The binder covers a surface of a probable nicotinate-nucleotide adenylyltransferase from Candidatus Ornithospirochaeta that is built mostly from loops, with parts of several helices and a glycine-bearing strand. Aromatic side chains mingle there with lysines, arginines and small polar groups. The binder itself is a helical miniprotein of 85 residues.

Target sequence: MPITETKLKTALLGGTFNPVHLGHVHLFHEAYEKAGIQRLVLIPAYLSNFKRESHPVSFEDRAEMLRLAIEDYHSLYPEDELSIEVSLFEGERKGISYTSETIKAFFDEYEDEGKVNFIIGDDIIAKLSFWHDFEYLKDHVRFLCFTRFGTMENDSGADVVFIESSIYHASSSEVRAGDMSMLSERVGEYVRDNKLYGA

Starting binder sequence: SPISAAQEHLTTIQTEDELQSLIEVFADELGVEPDEVIDKIEEADASSADLYGDAFMDLAEEHGATLEEFGEILERVLEEMARRQ

Backbone model:
Amino acid sequence: MPITETKLKTALLGGTFNPVHLGHVHLFHEAYEKAGIQRLVLIPAYLSNFKRESHPVSFEDRAEMLRLAIEDYHSLYPEDELSIEVSLFEGERKGISYTSETIKAFFDEYEDEGKVNFIIGDDIIAKLSFWHDFEYLKDHVRFLCFTRFGTMENDSGADVVFIESSIYHASSSEVRAGDMSMLSERVGEYVRDNKLYGA
Amino acid sequence: SPISAAQEHLTTIQTEDELQSLIEVFADELGVEPDEVIDKIEEADASSADLYGDAFMDLAEEHGATLEEFGEILERVLEEMARRQ
């Protein structure tokens, strides 16, 4: 088991969650099991339809699916001692946020100690230094990168911790294309009952 | 960095109409259709303004822009957005 040096037990996970799927649910478990996270705050984004004729799934539907995914998570991992919350502030704001704004909003609402874990994919490491208010992020965020490959190159100067973990293969775009097998049980029922994503 | 400075102006986008205008202006500056920009954002599952910026950068690079040229494109886009207000 990797030994984490951080005393931080809270992590944030932003995402479109359009929809939330088994890959996310597995990641909740990996955050607890491999990174020692005790509190996970899910932050569903406000999502533009870009004025296309598609039938976008509302913020409210995505937030409800997250709540159902949390129930499915507890059913699948009943011995985990992880608390999971859904923060609605981005949907209430009805706008797109920079990560630095999300972190500041978190400190205003939940904690004010000035540093927190933020979960990222390995595909964005090379671009972190271009993110808005990057100096603030370097001071206030420990980025947790869950990857199958262990330590990766990080030239950004940001505090990145690589957590070697298994990755459950699932994607929201594959669900949107019709592959409902990637949904957890209660989320799958909700999608079907509400006829989302062509169900 | 010069790209970080240009990206800071993206925080002024607060409405769907402003977002649509941003996408159209960026597409025009790059010489592509707005749908190509939107497709890039959706492929990235972009959930923050940083990730929108990353998608714009990736698309510009695919069309041959250097990082410096991308910064210049962003500056022109933001000037045009300001003019439309």

All structures here are models, and every verdict on binding is a prediction drawn from them, not a measurement.

At the start, the binder's second and third helices lie against the target loop carrying Phe50, Lys51 and Arg52. The binder loop that follows reaches target Gly15 and Thr16, and the first and fourth helices meet the region around target Tyr98 and Trp131. Each design is made from the parent sequence, meaning the best one so far, and compared with it.

The D45H+D50W design scores far below the starting sequence. Binder Asp45 hydrogen-bonds to target Thr16 and pairs with Arg176; histidine stays beside Thr16 but loses the salt bridge. Binder Asp50 hydrogen-bonds to target Thr99 and to the backbone of Thr99 and His132, whereas the bulky tryptophan only grazes the surface. The binder also shifts, and either mutation could be responsible.

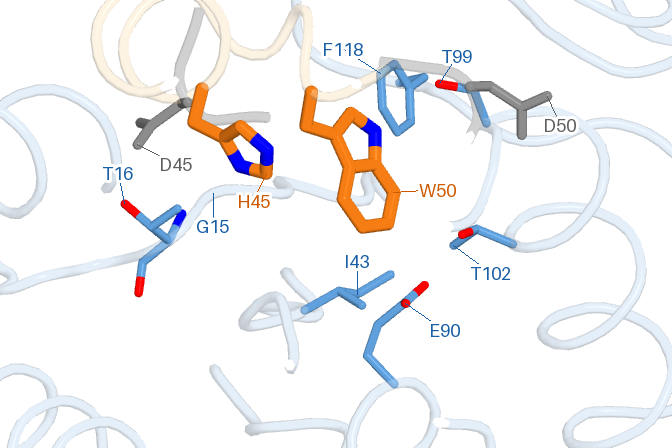
D45H+D50W is shown with the old binder laid onto the new pose, old side chains in gray, new ones in orange, and target residues including Gly15, Thr16 and Thr99 in blue. Each close-up shows one of several predicted models, with close polar atoms joined by dashes; a bond that most other predictions lack is treated as absent in the text.

S47T+D54F is predicted to strengthen binding greatly. Binder Thr47 keeps serine's contacts with target Gly15 and Thr16 and also reaches Ala45. In the binder's fourth helix, Phe54 gives up aspartate's hydrogen bond to target Trp131 and lies against Lys127, Phe130 and Trp131. A nonpolar side chain plausibly suits these rings and the lysine's hydrocarbon stem, though this design cannot divide the credit. Both mutations enter the parent sequence.

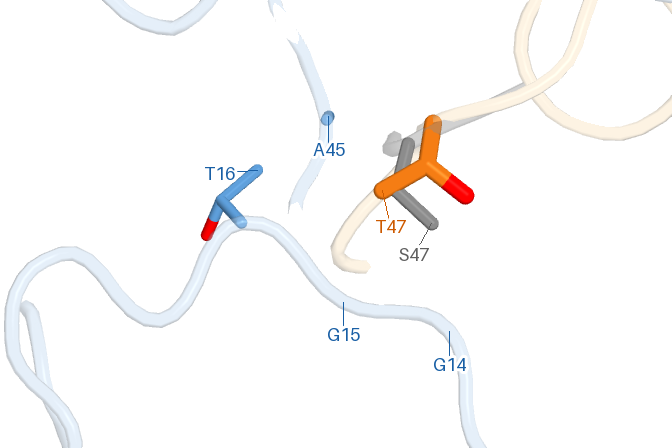
S47T is shown beside target Gly14, Gly15, Thr16 and Ala45.

With L19D+E42V, the design ranks worse than the new parent. Binder Leu19 rests on target Leu47 and Phe50, and aspartate trades the Phe50 contact for a salt bridge to Lys51. Binder Val42 still touches target Phe50 but cannot replace glutamate's salt bridges to Arg52 and Arg176. The new ion pair apparently does not repay these losses.

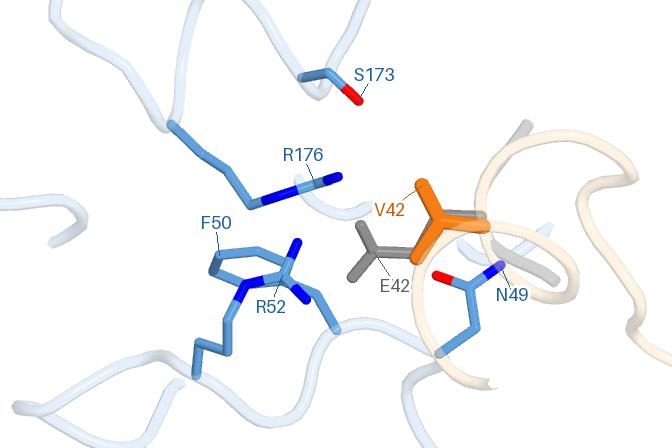
E42V is shown with target Asn49, Phe50, Arg52, Ser173 and Arg176.

A6M+T47S scores about level with the parent sequence, which is retained. Neither alanine nor methionine at binder position 6 makes lasting contact with the target. Serine at binder position 47 keeps target Gly15 but lets go of Thr16 and Ala45. Threonine's methyl group thus seems to matter little, which points to D54F as the main source of the earlier gain.

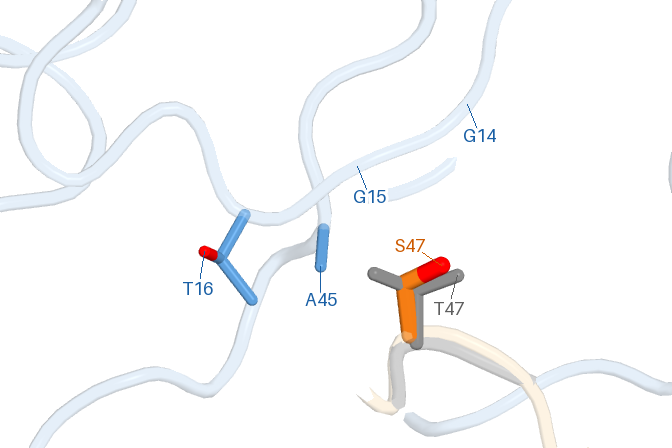
T47S is shown near target Gly14, Gly15, Thr16 and Ala45.

The pair H9Y+D58S is expected to enhance affinity. Binder position 9 has no stable target contact before or after, and Ser58 merely brushes target Lys127, where aspartate forms a salt bridge. Elsewhere, binder Ile3 and Gln7 engage target Phe130 and binder Leu51 meets target Trp131, while binder Phe54 leaves both rings. The mutated residues' own contacts do not explain the gain, although this rearrangement might. The design becomes the parent sequence.

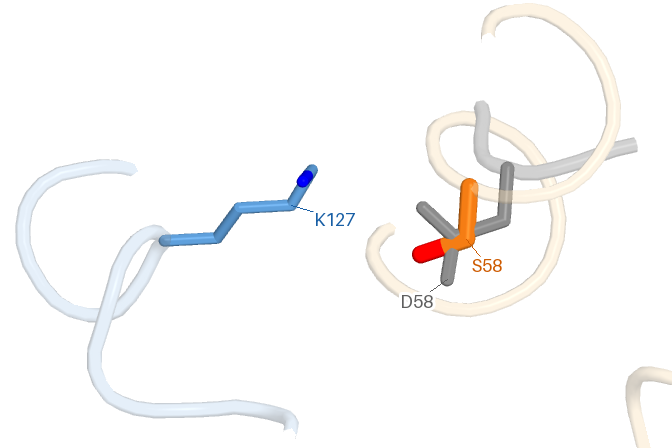
D58S is shown with target Lys127.

E24Y+D50L ranks far worse. Binder position 24 loses only a glancing touch on target Lys51. Binder Leu50 stays against target Trp131 but cannot make aspartate's hydrogen bonds to Thr99 and His132, and the binder moves on the target. Since leucine is fairly close to aspartate in shape, the missing carboxylate is the likelier cause.

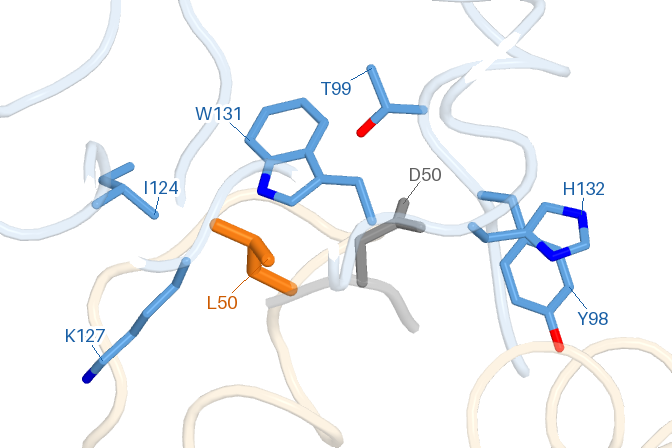
D50L is shown among target residues including Thr99, Trp131 and His132.

K40L+S58D is predicted to weaken binding. Binder position 40 stays out of the interface, while Asp58 recovers its salt bridge to target Lys127. At the same time, binder Ile3 and Gln7 lose their hold on target Phe130. Together with the earlier change in the opposite direction, this suggests that serine is preferable at 58, though neither design changes that position alone. An added salt bridge need not improve an interface.

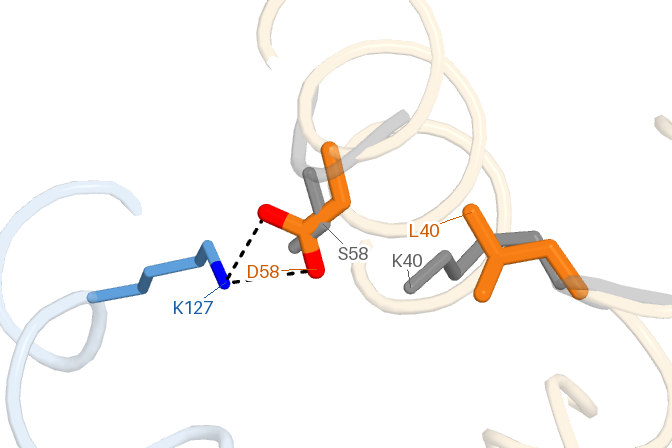
K40L+S58D is shown with target Lys127.

The A49N+L67F design scores below the parent sequence. Like alanine, binder Asn49 makes a backbone-to-backbone hydrogen bond with target Ser97 and leans on Tyr98. In the binder's fifth helix, Phe67 meets target Phe130 just as leucine does. The larger side chains find no new partners, and the contacts leave the decline unexplained.

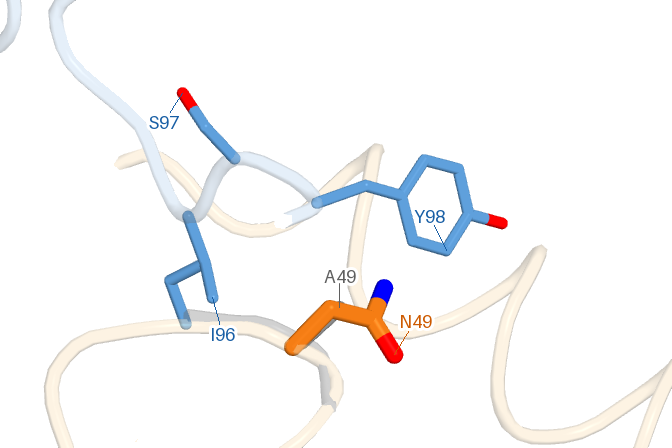
A49N is shown alongside target Ile96, Ser97 and Tyr98.

D50T+M57I is expected to reduce affinity sharply. Binder Thr50 touches target Trp131, but its hydroxyl reproduces none of aspartate's hydrogen bonds to Thr99 and His132. Binder Ile57 also loses methionine's contacts with target Lys127 and Phe130. Both losses may count, yet aromatic, aliphatic and small polar replacements for Asp50 have now all accompanied large declines.

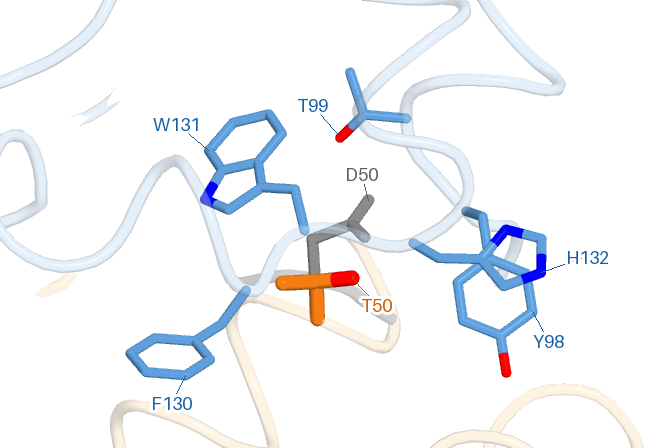
D50T is shown with target Tyr98, Thr99, Phe130, Trp131 and His132.

For E8K+Q20M, predicted binding is essentially unchanged. The backbone hydrogen bond from binder position 8 to target Tyr98 fades to a faint contact. Binder Met20 gives up glutamine's hydrogen bond to the backbone of target Lys51 and settles against Phe50. Either these bonds contribute little or the new nonpolar contact offsets them, and the parent sequence stands.

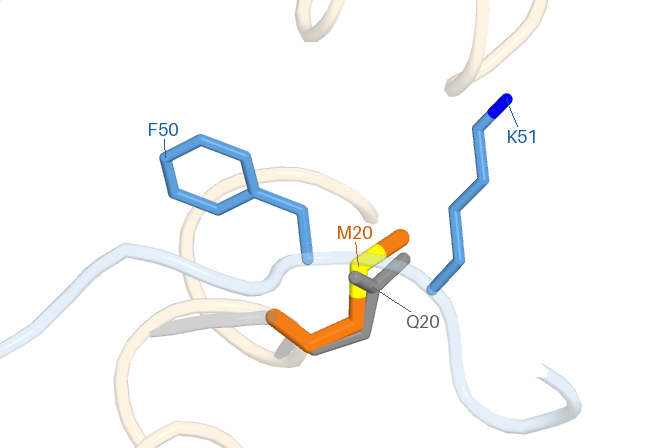
Q20M is shown next to target Phe50 and Lys51.

D35E+F54I ranks about equal to the parent and is not carried forward. Binder Glu35 scarcely reaches target Arg52, with which Asp35 makes a salt bridge and a backbone hydrogen bond. Binder Ile54 keeps phenylalanine's contacts with target Ile124 and Lys127 and exchanges Asp123 for Trp131. Position 54 therefore seems to need nonpolar bulk more than an aromatic ring.

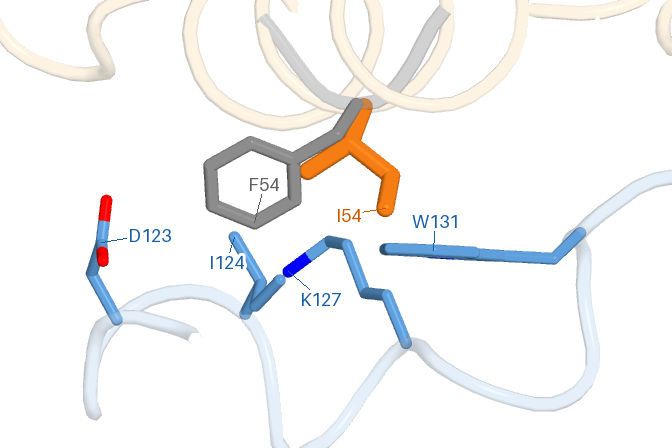
F54I is shown with target Asp123, Ile124, Lys127 and Trp131.

T11V+T47S leaves the expected affinity much as it is. Binder Val11 retains threonine's contact with target Tyr98 and adds one with Ser97, plus a backbone hydrogen bond to Arg93. Meanwhile, binder Glu8 loses its bond to target Tyr98, and binder Ser47 again touches only target Gly15. Small gains and losses may cancel, and the parent sequence is kept.

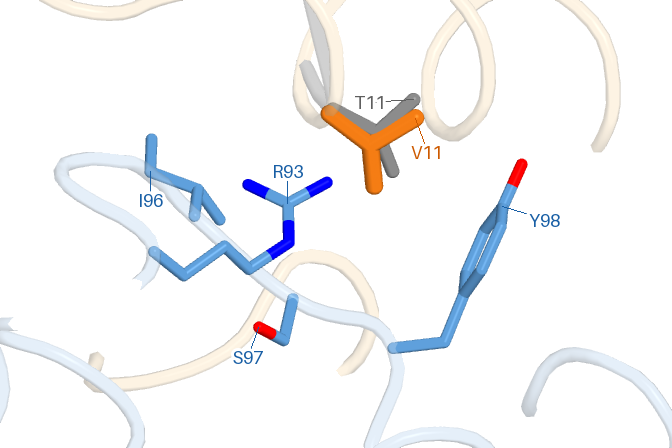
T11V is shown beside target Arg93, Ile96, Ser97 and Tyr98.

The I38V+F54Y design scores on a par with the parent. Binder Val38 remains on target Phe50, with Lys51 replacing Arg52 as its other neighbor. Binder Tyr54 preserves phenylalanine's packing and adds hydrogen bonds to the side chain and backbone of target Asp123. These bring no evident net benefit, perhaps because the polar groups must give up water to form them. Neither mutation is adopted.

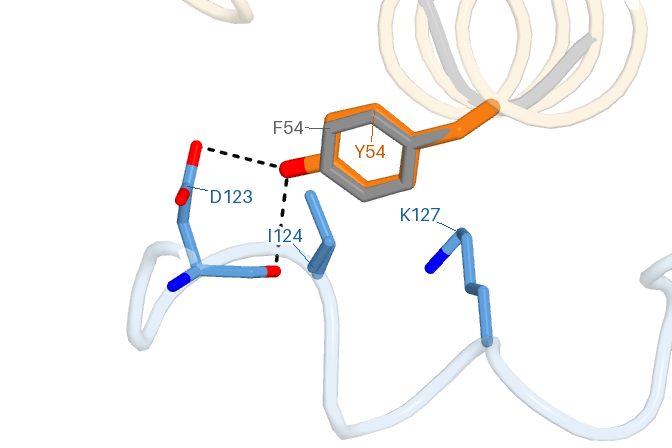
F54Y is shown with target Asp123, Ile124 and Lys127.

E8M+S48Y is predicted to weaken binding greatly. In the binder's loop, Ser48 hydrogen-bonds to target Thr99; tyrosine loses that bond and presses against Gly14, Thr99 and Phe118 as the binder changes position. Binder Met8 loses touch with target Tyr98. Because the Lys8 design tolerates losing the bond to Tyr98, crowding at position 48 is the more probable cause.

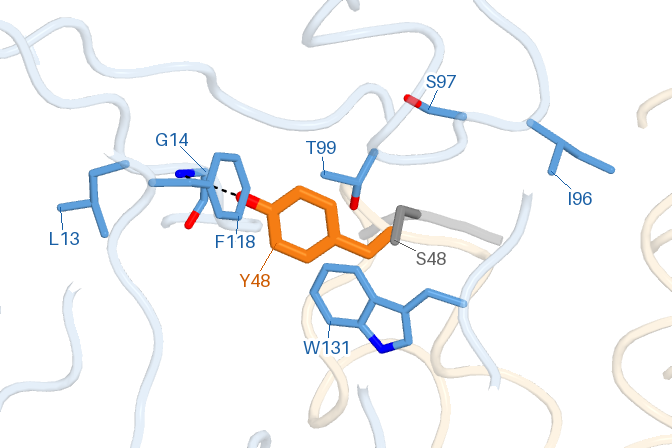
S48Y is shown among target residues including Gly14, Thr99 and Phe118.

Q14S+L51I ranks far worse than the parent sequence. Binder Gln14 only skims target Tyr46, Leu47 and Lys94, and serine makes no lasting contact. Binder Leu51 lies against target Ile124 and Trp131, whereas isoleucine keeps just Trp131, and the binder is displaced. Branching closer to the backbone may spoil the fit at 51, but an effect of Ser14 on its own loop cannot be excluded.

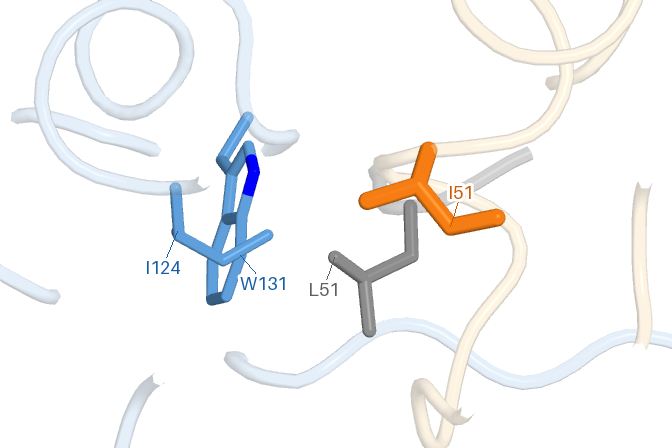
L51I is shown with target Ile124 and Trp131.

With I3L+Y52P, affinity is expected to fall steeply. Binder Leu3 touches target Phe130 as isoleucine does, but binder Pro52 loses tyrosine's contact with target Ile96, and the binder sits differently. Proline lacks the backbone amide hydrogen used in helical bonding, so it may also distort the stretch of binder helix carrying Asp50 and Leu51.

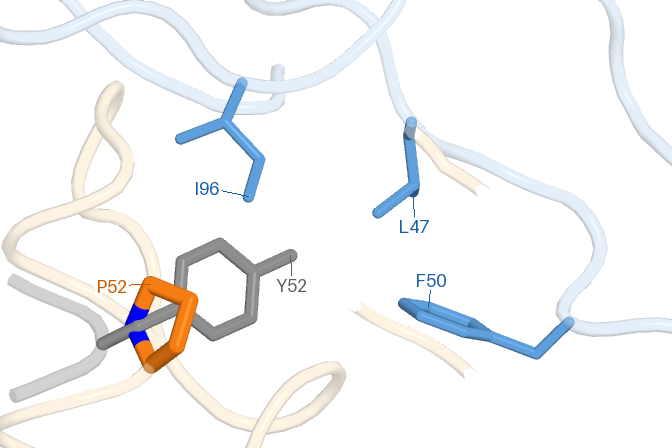
Y52P is shown near target Leu47, Phe50 and Ile96.

L10I+Q20K scores about the same as the parent and is not retained. Binder Ile10 makes fuller contact with target Ile96 than leucine does. Binder Lys20 loses glutamine's hydrogen bond and packing with target Lys51 and only grazes Phe50. As in the Met20 design, glutamine appears dispensable, though the partner mutation could be compensating.

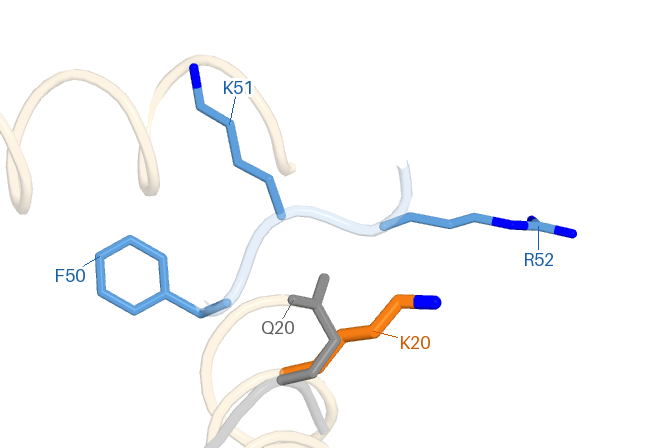
Q20K is shown with target Phe50, Lys51 and Arg52.

The best design overall carries H9Y+S47T+D54F+D58S. It ranks far better than the starting sequence, and its interface is predicted with confidence.

Final binder sequence: SPISAAQEYLTTIQTEDELQSLIEVFADELGVEPDEVIDKIEEADATSADLYGFAFMSLAEEHGATLEEFGEILERVLEEMARRQ

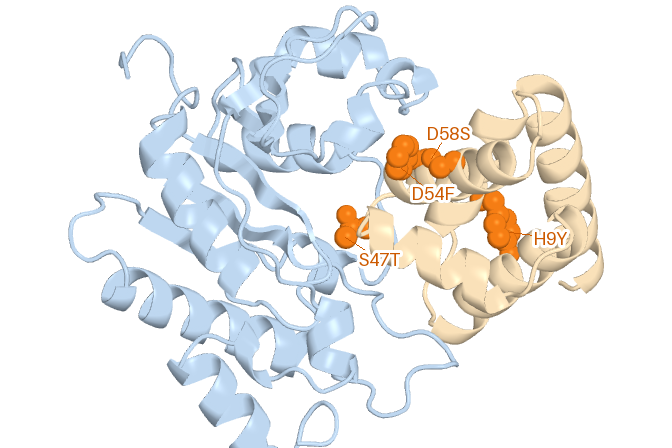
The whole final complex is shown with the target in pale blue, the binder in pale orange, and the side chains that differ from the start as orange spheres.

Against this target, the predictions favor a closely fitted core where the binder's loop enters its fourth helix. They favor aspartate at binder position 50, hydrogen-bonded to target Thr99 and the His132 backbone, and a small polar residue such as serine at 48. Binder Asp45 on target Thr16, binder Leu51 on target Ile124 and Trp131, and binder Tyr52 on target Ile96 also appear worth preserving, although each inference rests on paired mutations.

Further along that helix, the models prefer nonpolar bulk at binder position 54, facing target Ile124 and Lys127, where phenylalanine, isoleucine and tyrosine fare similarly. They also support keeping binder Met57 and choosing serine over aspartate at 58. On the other flank, they favor retaining binder Leu19 against target Phe50 and binder Glu42 beside target Arg52 and Arg176. Binder positions 6, 10, 11, 20, 35, 38 and 47 tolerate the substitutions tried. The changes to avoid, by these predictions, are removing the carboxylate at 50, adding bulk at 48, altering the branching at 51, placing proline at 52, and giving up nonpolar packing for an extra salt bridge.